User: Which surface does this minibinder cover on its target, a bacterial AbiEi antitoxin C-terminal domain-containing protein?

Target: MNAAIALSRLRRLGTPVFTTADGRALFRGTTAGASQTLAALARHGLVVPLRRGLWSLDVEVDPLLLPEHLSAPSPSYVSLQTALYRRGVIEQIPSTIYAVTLGKTKRYHTSVGDYSLHRVAPELFGGFEIVAGGVKLATAEKALADVAYLSGGKSRLFAALPEIELPAGFSLPEARGWLARIPSKRHRTLAERWFEQWVRPHVKARGRRAR

Starting binder: MSKKKELKAFQILQKLYIEVLRLIDKGDKDKANKAFRKFLKLYLKFINNGISDAFAPYFNLMARRLLNFAEEFLDGDDDDDFDFDELFDFLFRR

Modelled complex:
Amino acid sequence: MNAAIALSRLRRLGTPVFTTADGRALFRGTTAGASQTLAALARHGLVVPLRRGLWSLDVEVDPLLLPEHLSAPSPSYVSLQTALYRRGVIEQIPSTIYAVTLGKTKRYHTSVGDYSLHRVAPELFGGFEIVAGGVKLATAEKALADVAYLSGGKSRLFAALPEIELPAGFSLPEARGWLARIPSKRHRTLAERWFEQWVRPHVKARGRRAR
Amino acid sequence: MSKKKELKAFQILQKLYIEVLRLIDKGDKDKANKAFRKFLKLYLKFINNGISDAFAPYFNLMARRLLNFAEEFLDGDDDDDFDFDELFDFLFRR
Repeated sequence: MNAAIALSRLRRLGTPVFTTADGRALFRGTTAGASQTLAALARHGLVVPLRRGLWSLDVEVDPLLLPEHLSAPSPSYVSLQTALYRRGVIEQIPSTIYAVTLGKTKRYHTSVGDYSLHRVAPELFGGFEIVAGGVKLATAEKALADVAYLSGGKSRLFAALPEIELPAGFSLPEARGWLARIPSKRHRTLAERWFEQWVRPHVKARGRRAR
Repeated sequence: MSKKKELKAFQILQKLYIEVLRLIDKGDKDKANKAFRKFLKLYLKFINNGISDAFAPYFNLMARRLLNFAEEFLDGDDDDDFDFDELFDFLFRR
């Protein structure tokens, strides 16, 4: 395929980050042909390789845009410690970008950072906004619920929280609503206990018992 | 459409997107095709009623990826309300 035509089709994505499979669909060819075309575009500096099978149209891409493309076609959003930092709940900048996914729990290494994707039950998928730059970012309530959901696992990454400050307008009913969706009763009880231990004490200014 | 309303529309559509992926993983071709057609009807409804340029790429991304992922499951024998060549041209031609 002609490079100018390929680049023109890629620009129709409307998003800077894409997979080789996205390119294959736009080129209407084989995966091998799409890989060759994208590699040629990359040699000319027209696309940027982020890792095997992942590309950017932009030289400077926000690393928080990558999780949904790393797990494609399974959806993902930025959550956990990364969302807590971005929402001002914690002050410590995570060295790894944390996301929630319906794909596999998996770590990824890219030219723009390291990623840790964590699978949740489909009932727990959501509670994010699309914020500036197109990043899918969990709310403070959902990021804390996601940590609570994962806290009972074998990984110590989610066993405790650093010092937290809840944002103004934090909704205890919303956070508890997410925890109530956990399908397993045992898992739900453990996640709710974690939440009451690590999060609830910080809701002093708004100790509401709404609904 | 306001930002909150567009986010809600995106979330409704994403729920269907997830259901299609689940049904494909389960191997239920008939239900996956029915869910996929429901996704496309709702996607087209939102697009035709006007989604902002800020949100349209995310709606289109779901549609493109689902169409690519479900391609092998689109070979059903039932009559279809959709012209998939026209839909593919809409999603990828422009």

Reply: It covers a helical face bearing the target's R12, D22 and L26, loops containing R28, P73 and P75, and strands carrying F128, I130 and K136. The binder meets them with helices 1, 3 and 4 and its tail. All structures and binding outcomes here are computed, not measured.

User: The first candidate is R65M, in binder helix 3. The arginine forms a salt bridge with target D22, hydrogen-bonds to H69 and rests on A72. Can you summarise the consequence?

Reply: Predicted binding is about the same, so the starting design remains the baseline. Methionine lies against target P73 in a shifted pose. Binder R64 takes over the bridge to target D22, which may offset the loss.

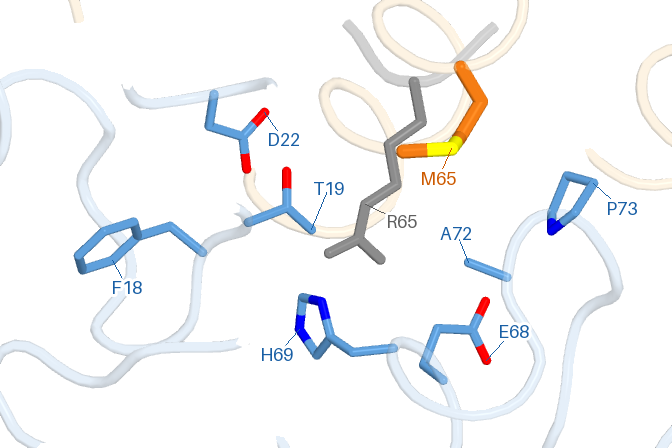
R65M near target D22, H69 and P73, with the old side chain gray, the new one orange and target residues blue. Each close-up shows one of several predicted models, with close polar atoms joined by dashes; the text goes by what most predictions agree on, which may be fewer bonds.

User: N68F replaces a helix 3 asparagine that grazes target A21 and A25. Would skipping it mean missing a better binder?

Reply: No, predicted binding falls sharply. No reliable pose emerges, so there are no new contacts to read. The ring may be too bulky to fit against that target helix.

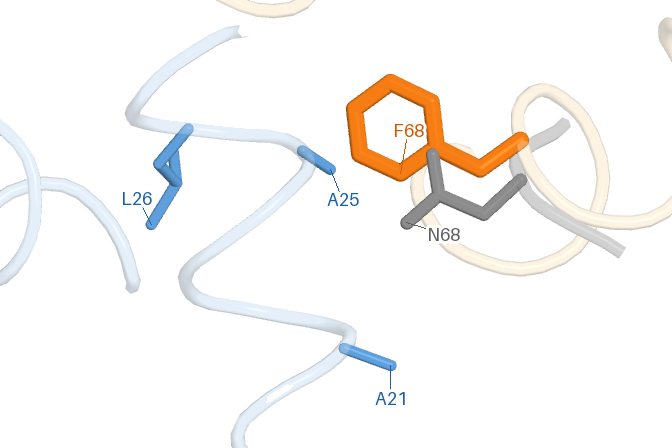
N68F laid onto the baseline's pose, beside target A21, A25 and L26.

User: Next come L21H, R64K, F69E and R93K together. Binder L21 and F69 rest on target P73, binder R64 brushes target R12 and L13, and the tail's R93 backbone hydrogen-bonds to target R12. Your verdict in brief?

Reply: A predicted decline. The pose shifts and K64 hydrogen-bonds to the backbone of target L13, but the other new residues make no lasting contact. Polar replacements may cover target P73 poorly, though no swap is tested alone.

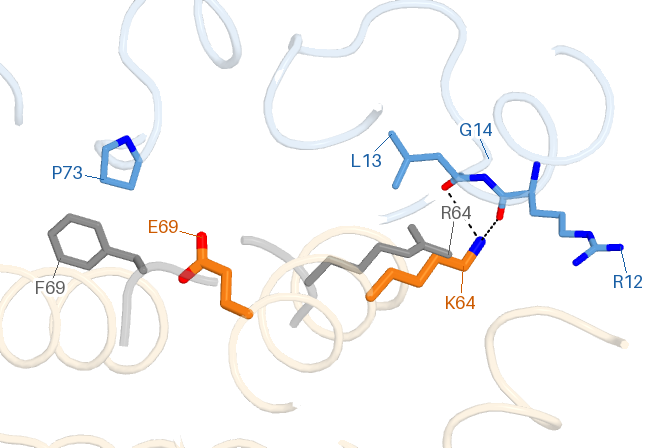
R64K and F69E with target R12, L13 and P73.

User: Binder L61, in helix 3, lightly touches target E68 and H69, while binder F88, in helix 4, skims target R28. Would L61A with F88L help or hurt?

Reply: Hurt, by prediction. Neither smaller residue holds a contact, and the binder sits differently. The original bulk at one or both sites may help position the helices.

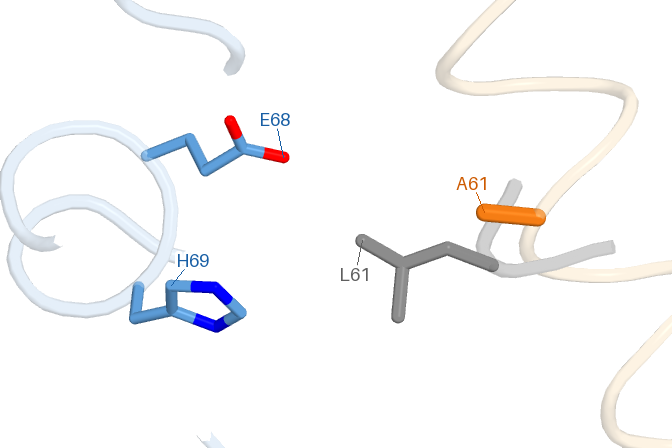
L61A beside target E68 and H69.

User: Binder K3, in helix 1, just reaches target I130, as binder F88 does target R28. Would K3M with F88E strengthen binding?

Reply: No, it is expected to weaken greatly, and no dependable pose is found. Both candidates that remove the ring at binder position 88 fare worse, hinting that it matters, but each carries another swap.

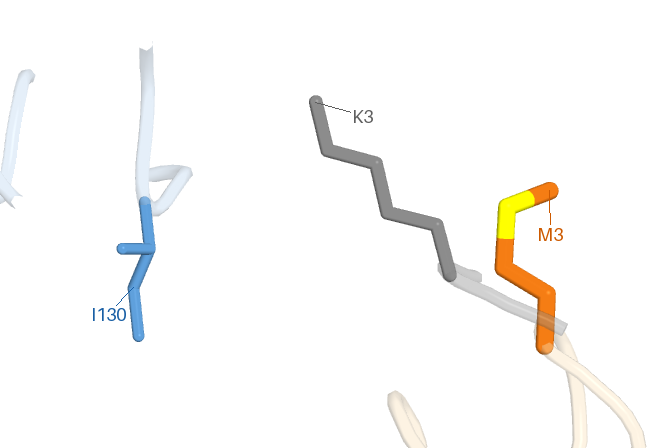
K3M laid onto the baseline's pose, near target I130.

User: Consider F10Q, Q14V, Y17W and F92I. In helix 1, F10 lies on target F128 and K136, Q14 grazes target P75, F125 and F128, and Y17 hydrogen-bonds to target P73's backbone. In helix 4, F92 covers target A25 and L26. What is the overall effect?

Reply: Greatly reduced predicted binding. Q10 keeps target F128, V14 meets target F125, W17 retains the hydrogen bond, and I92 moves to target R12. In the shifted pose, binder I18 leaves target P75 and F125. Disrupted nonpolar packing is a plausible cause, with no single swap identifiable.

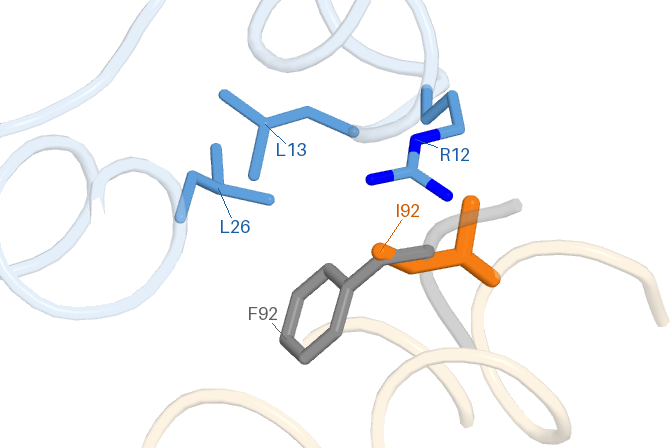
F92I near target R12, L13 and L26, with the old binder laid onto the new pose.

User: Q14A with D89E changes that same glutamine and a helix 4 aspartate that pairs with target R28. Would dropping this candidate cost me a better binder?

Reply: No, modelled binding is far weaker. A14 touches target F125, while E89 loses the salt bridge despite keeping its charge. Side-chain length may matter there, although Q14A could also contribute.

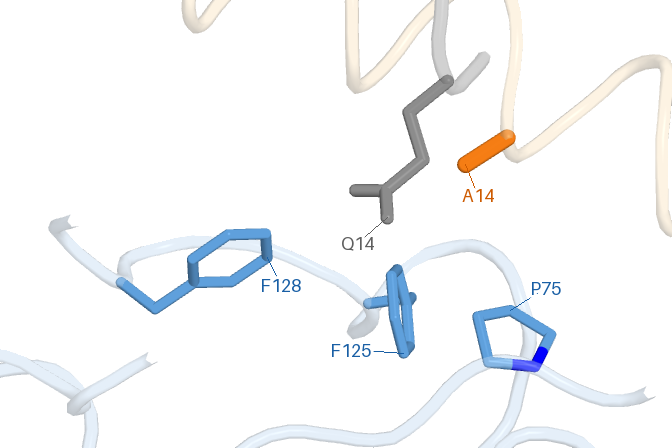
Q14A with target P75, F125 and F128.

User: Y17R and Y58L replace the tyrosine bonded to target P73 and a helix 3 tyrosine lying on target I130 and G134. The result in brief?

Reply: A computed decline. The binder adopts another pose, with R17 bonding to target L13's backbone and L58 against target F125, F128 and K136. One or both tyrosines probably help set the orientation.

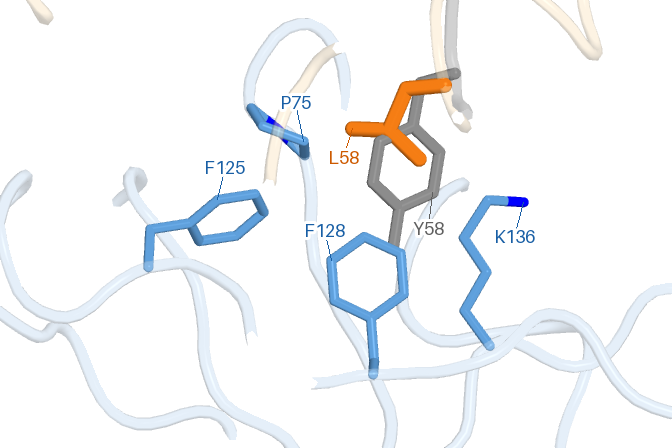
Y58L near target F125, F128 and K136, with the old binder laid onto the new pose.

User: Would D89M alone, replacing the aspartate paired with target R28, help or hurt?

Reply: It is predicted to hurt badly. Methionine finds no stable partner, and binder E71 also loses its bridge to target R24. Together with the D89E candidate, this suggests that a short acidic side chain suits the position.

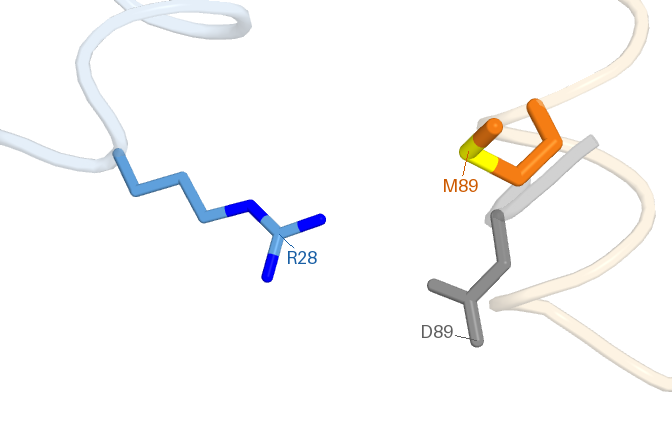
D89M beside target R28.

User: Binder L7, in helix 1, only brushes target F128, E129 and I130. With L7E, would binding get stronger?

Reply: Yes, it is predicted to, and this becomes the baseline. E7 merely grazes target I130, so the contacts don't explain the gain. A polar residue may simply suit this edge of the interface.

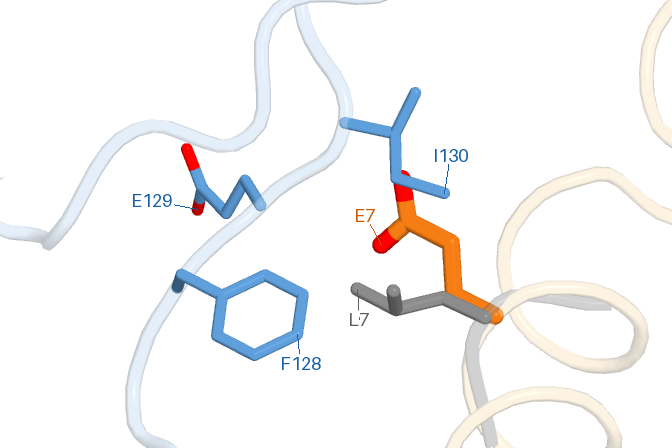
L7E with target F128, E129 and I130.

User: R94K changes the binder's last residue, which now has only a glancing contact with target R12. How would you sum it up?

Reply: Essentially unaltered predicted binding, so the baseline stays. K94 hydrogen-bonds to target R12 through its backbone, which may be why the choice of basic side chain matters little.

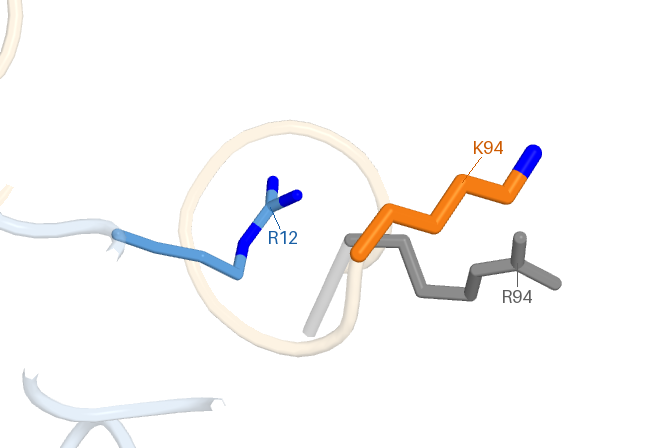
R94K beside target R12.

User: Now F10M, I18L, F88Y and F92H. Binder F10 covers target F128, I130 and K136; binder I18 sits on target P75, L102 and F125; binder F88 skims target R28; and binder F92 meets target A25. Would omitting this candidate mean missing a better binder?

Reply: No, computed binding declines. Y88 gains hydrogen bonds to the backbone of target A25 and L26, and H92 meets target R12 and L26. However, M10 keeps only target F128, and L18 loses target F125. The thinner packing at those helix 1 positions may outweigh the new bonds.

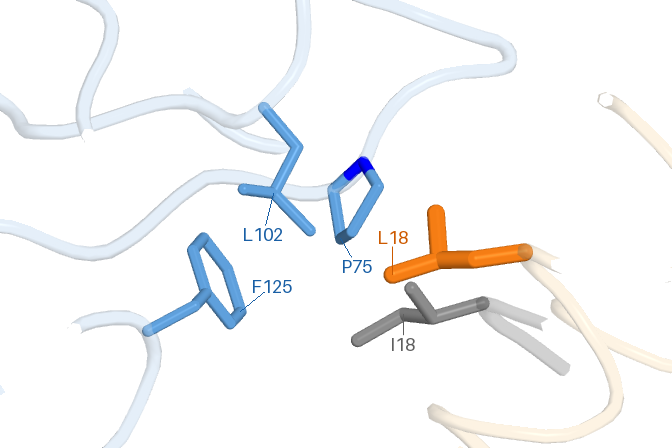
I18L with target P75, L102 and F125.

User: Y58Q and R64L both lie in helix 3, where the tyrosine rests on target I130 and G134 and the arginine on target L13. Your short verdict?

Reply: A predicted improvement, and both swaps join the baseline. Q58 stays on target I130 and hydrogen-bonds to target K136, while L64 settles against target D22, A25 and L26. Binder D85 also gains a bridge to target R28. An amide plausibly suits the lysine, and leucine the partly nonpolar patch, but their contributions can't be separated.

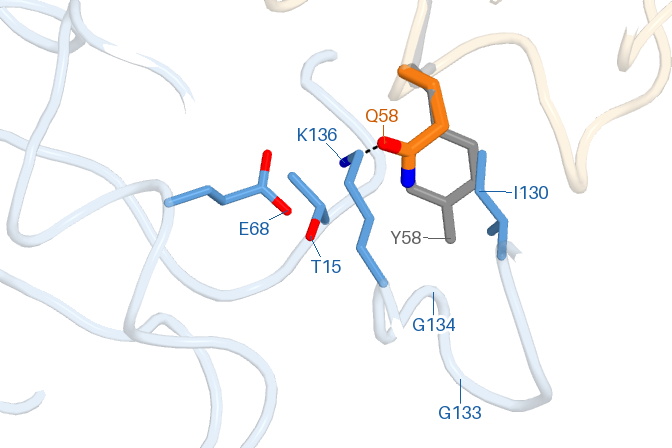
Y58Q near target I130, G134 and K136.

User: Take E7Q, N68A, F69Q and E72D. Binder E7 grazes target I130. In helix 3, N68 now hydrogen-bonds to target A21's backbone, F69 lies on target P73, and E72 brushes target R24. Help or hurt?

Reply: Help, in the prediction, and all four enter the baseline. Q7 rests on target I130 and bonds to its backbone, which an amide can do as a hydrogen-bond donor. Q69 keeps target P73, while A68 and D72 lightly touch target A25 and R24 respectively. Binder L61 also gains target T15. The new bond may contribute, but no swap is isolated.

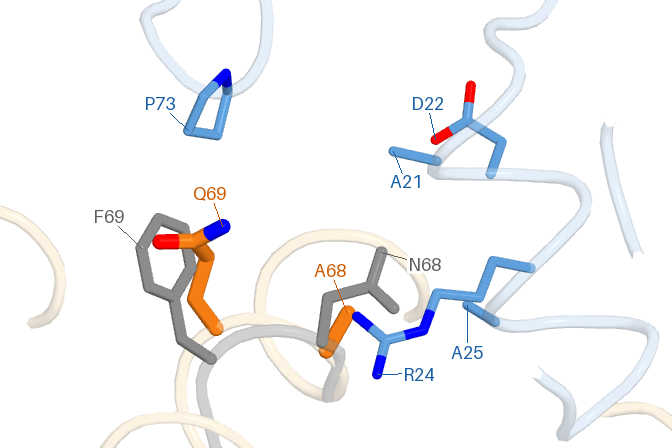
N68A and F69Q with target A21, A25 and P73.

User: Binder D72 just reaches target R24, and binder F92 rests on target L26. Would D72E with F92V make binding stronger?

Reply: No, it is expected to stay about the same, and the baseline is unchanged. E72 holds no contact, while V92 meets target R9 and bonds through its backbone to target R12, perhaps making up for the missing ring.

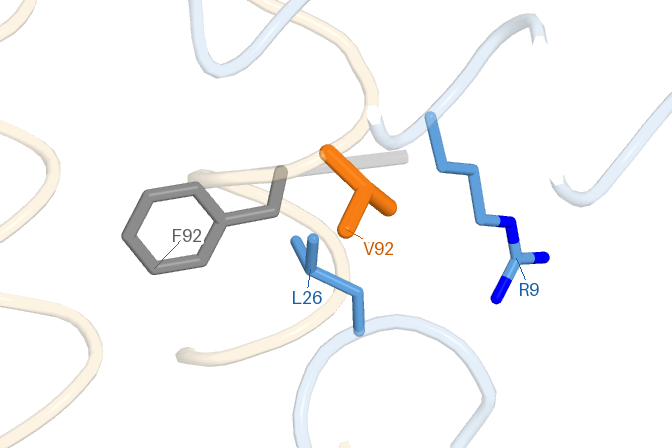
F92V near target R9 and L26.

User: Binder L64 nestles against target L13, D22, A25 and L26. Binder R65 bridges to target D22, hydrogen-bonds to target H69 and E68's backbone, and touches target A72. What is the consequence of L64K with R65V?

Reply: Much weaker predicted binding, so neither is kept. K64 scarcely reaches target L13, and V65 lies on target P73. Losing the leucine's packing and the arginine's polar bonds together probably explains it. Unlike with R65M, no neighbour takes over the bridge to target D22.

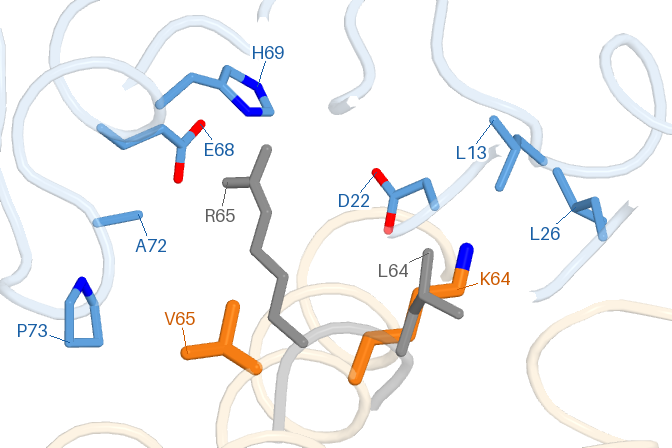
L64K and R65V with target L13, D22, H69 and P73.

User: Which design comes out best overall?

Reply: The one carrying L7Q, Y58Q, R64L, N68A, F69Q and E72D, which is predicted to bind far better than the start, with a confidently modelled interface.

Final binder: MSKKKEQKAFQILQKLYIEVLRLIDKGDKDKANKAFRKFLKLYLKFINNGISDAFAPQFNLMALRLLAQAEDFLDGDDDDDFDFDELFDFLFRR

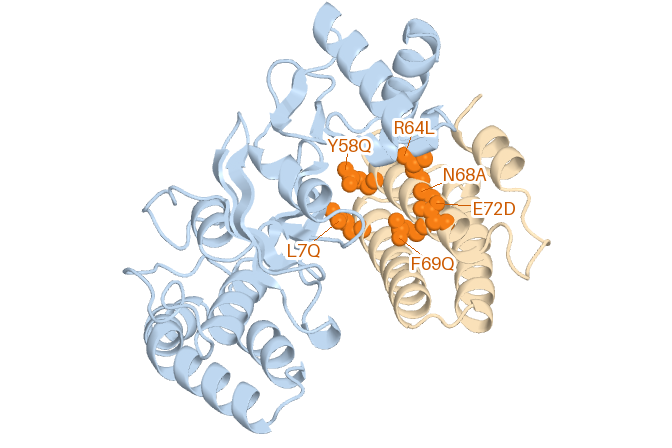
The whole final complex, with the target pale blue, the binder pale orange and side chains that differ from the start as orange spheres.

User: So what does this target want from a binder?

Reply: Along helix 1, the predictions favor nonpolar cover, with F10 on target F128 and I130, and I18 on target P75, L102 and F125. Hydrogen-bond donors surround it: binder Q7 and Y17 reach the backbone of target I130 and P73, and binder Q58 engages target G134 and K136.

Around the helical face, they favor leucine at binder position 64 against target L13, A25 and L26, an arginine such as R65 paired with target D22, and acidic binder residues E71 and D85 near target R28. Binder D89 is worth keeping too, although its bridge is absent from the final model. Binder positions 72, 92 and 94 tolerate some change.

The predictions argue against a bulky ring at binder position 68, replacing D89, or giving up L64 and R65 together. Removing the rings of binder F10 or F88 also looks unfavorable, though that evidence comes only from combined swaps.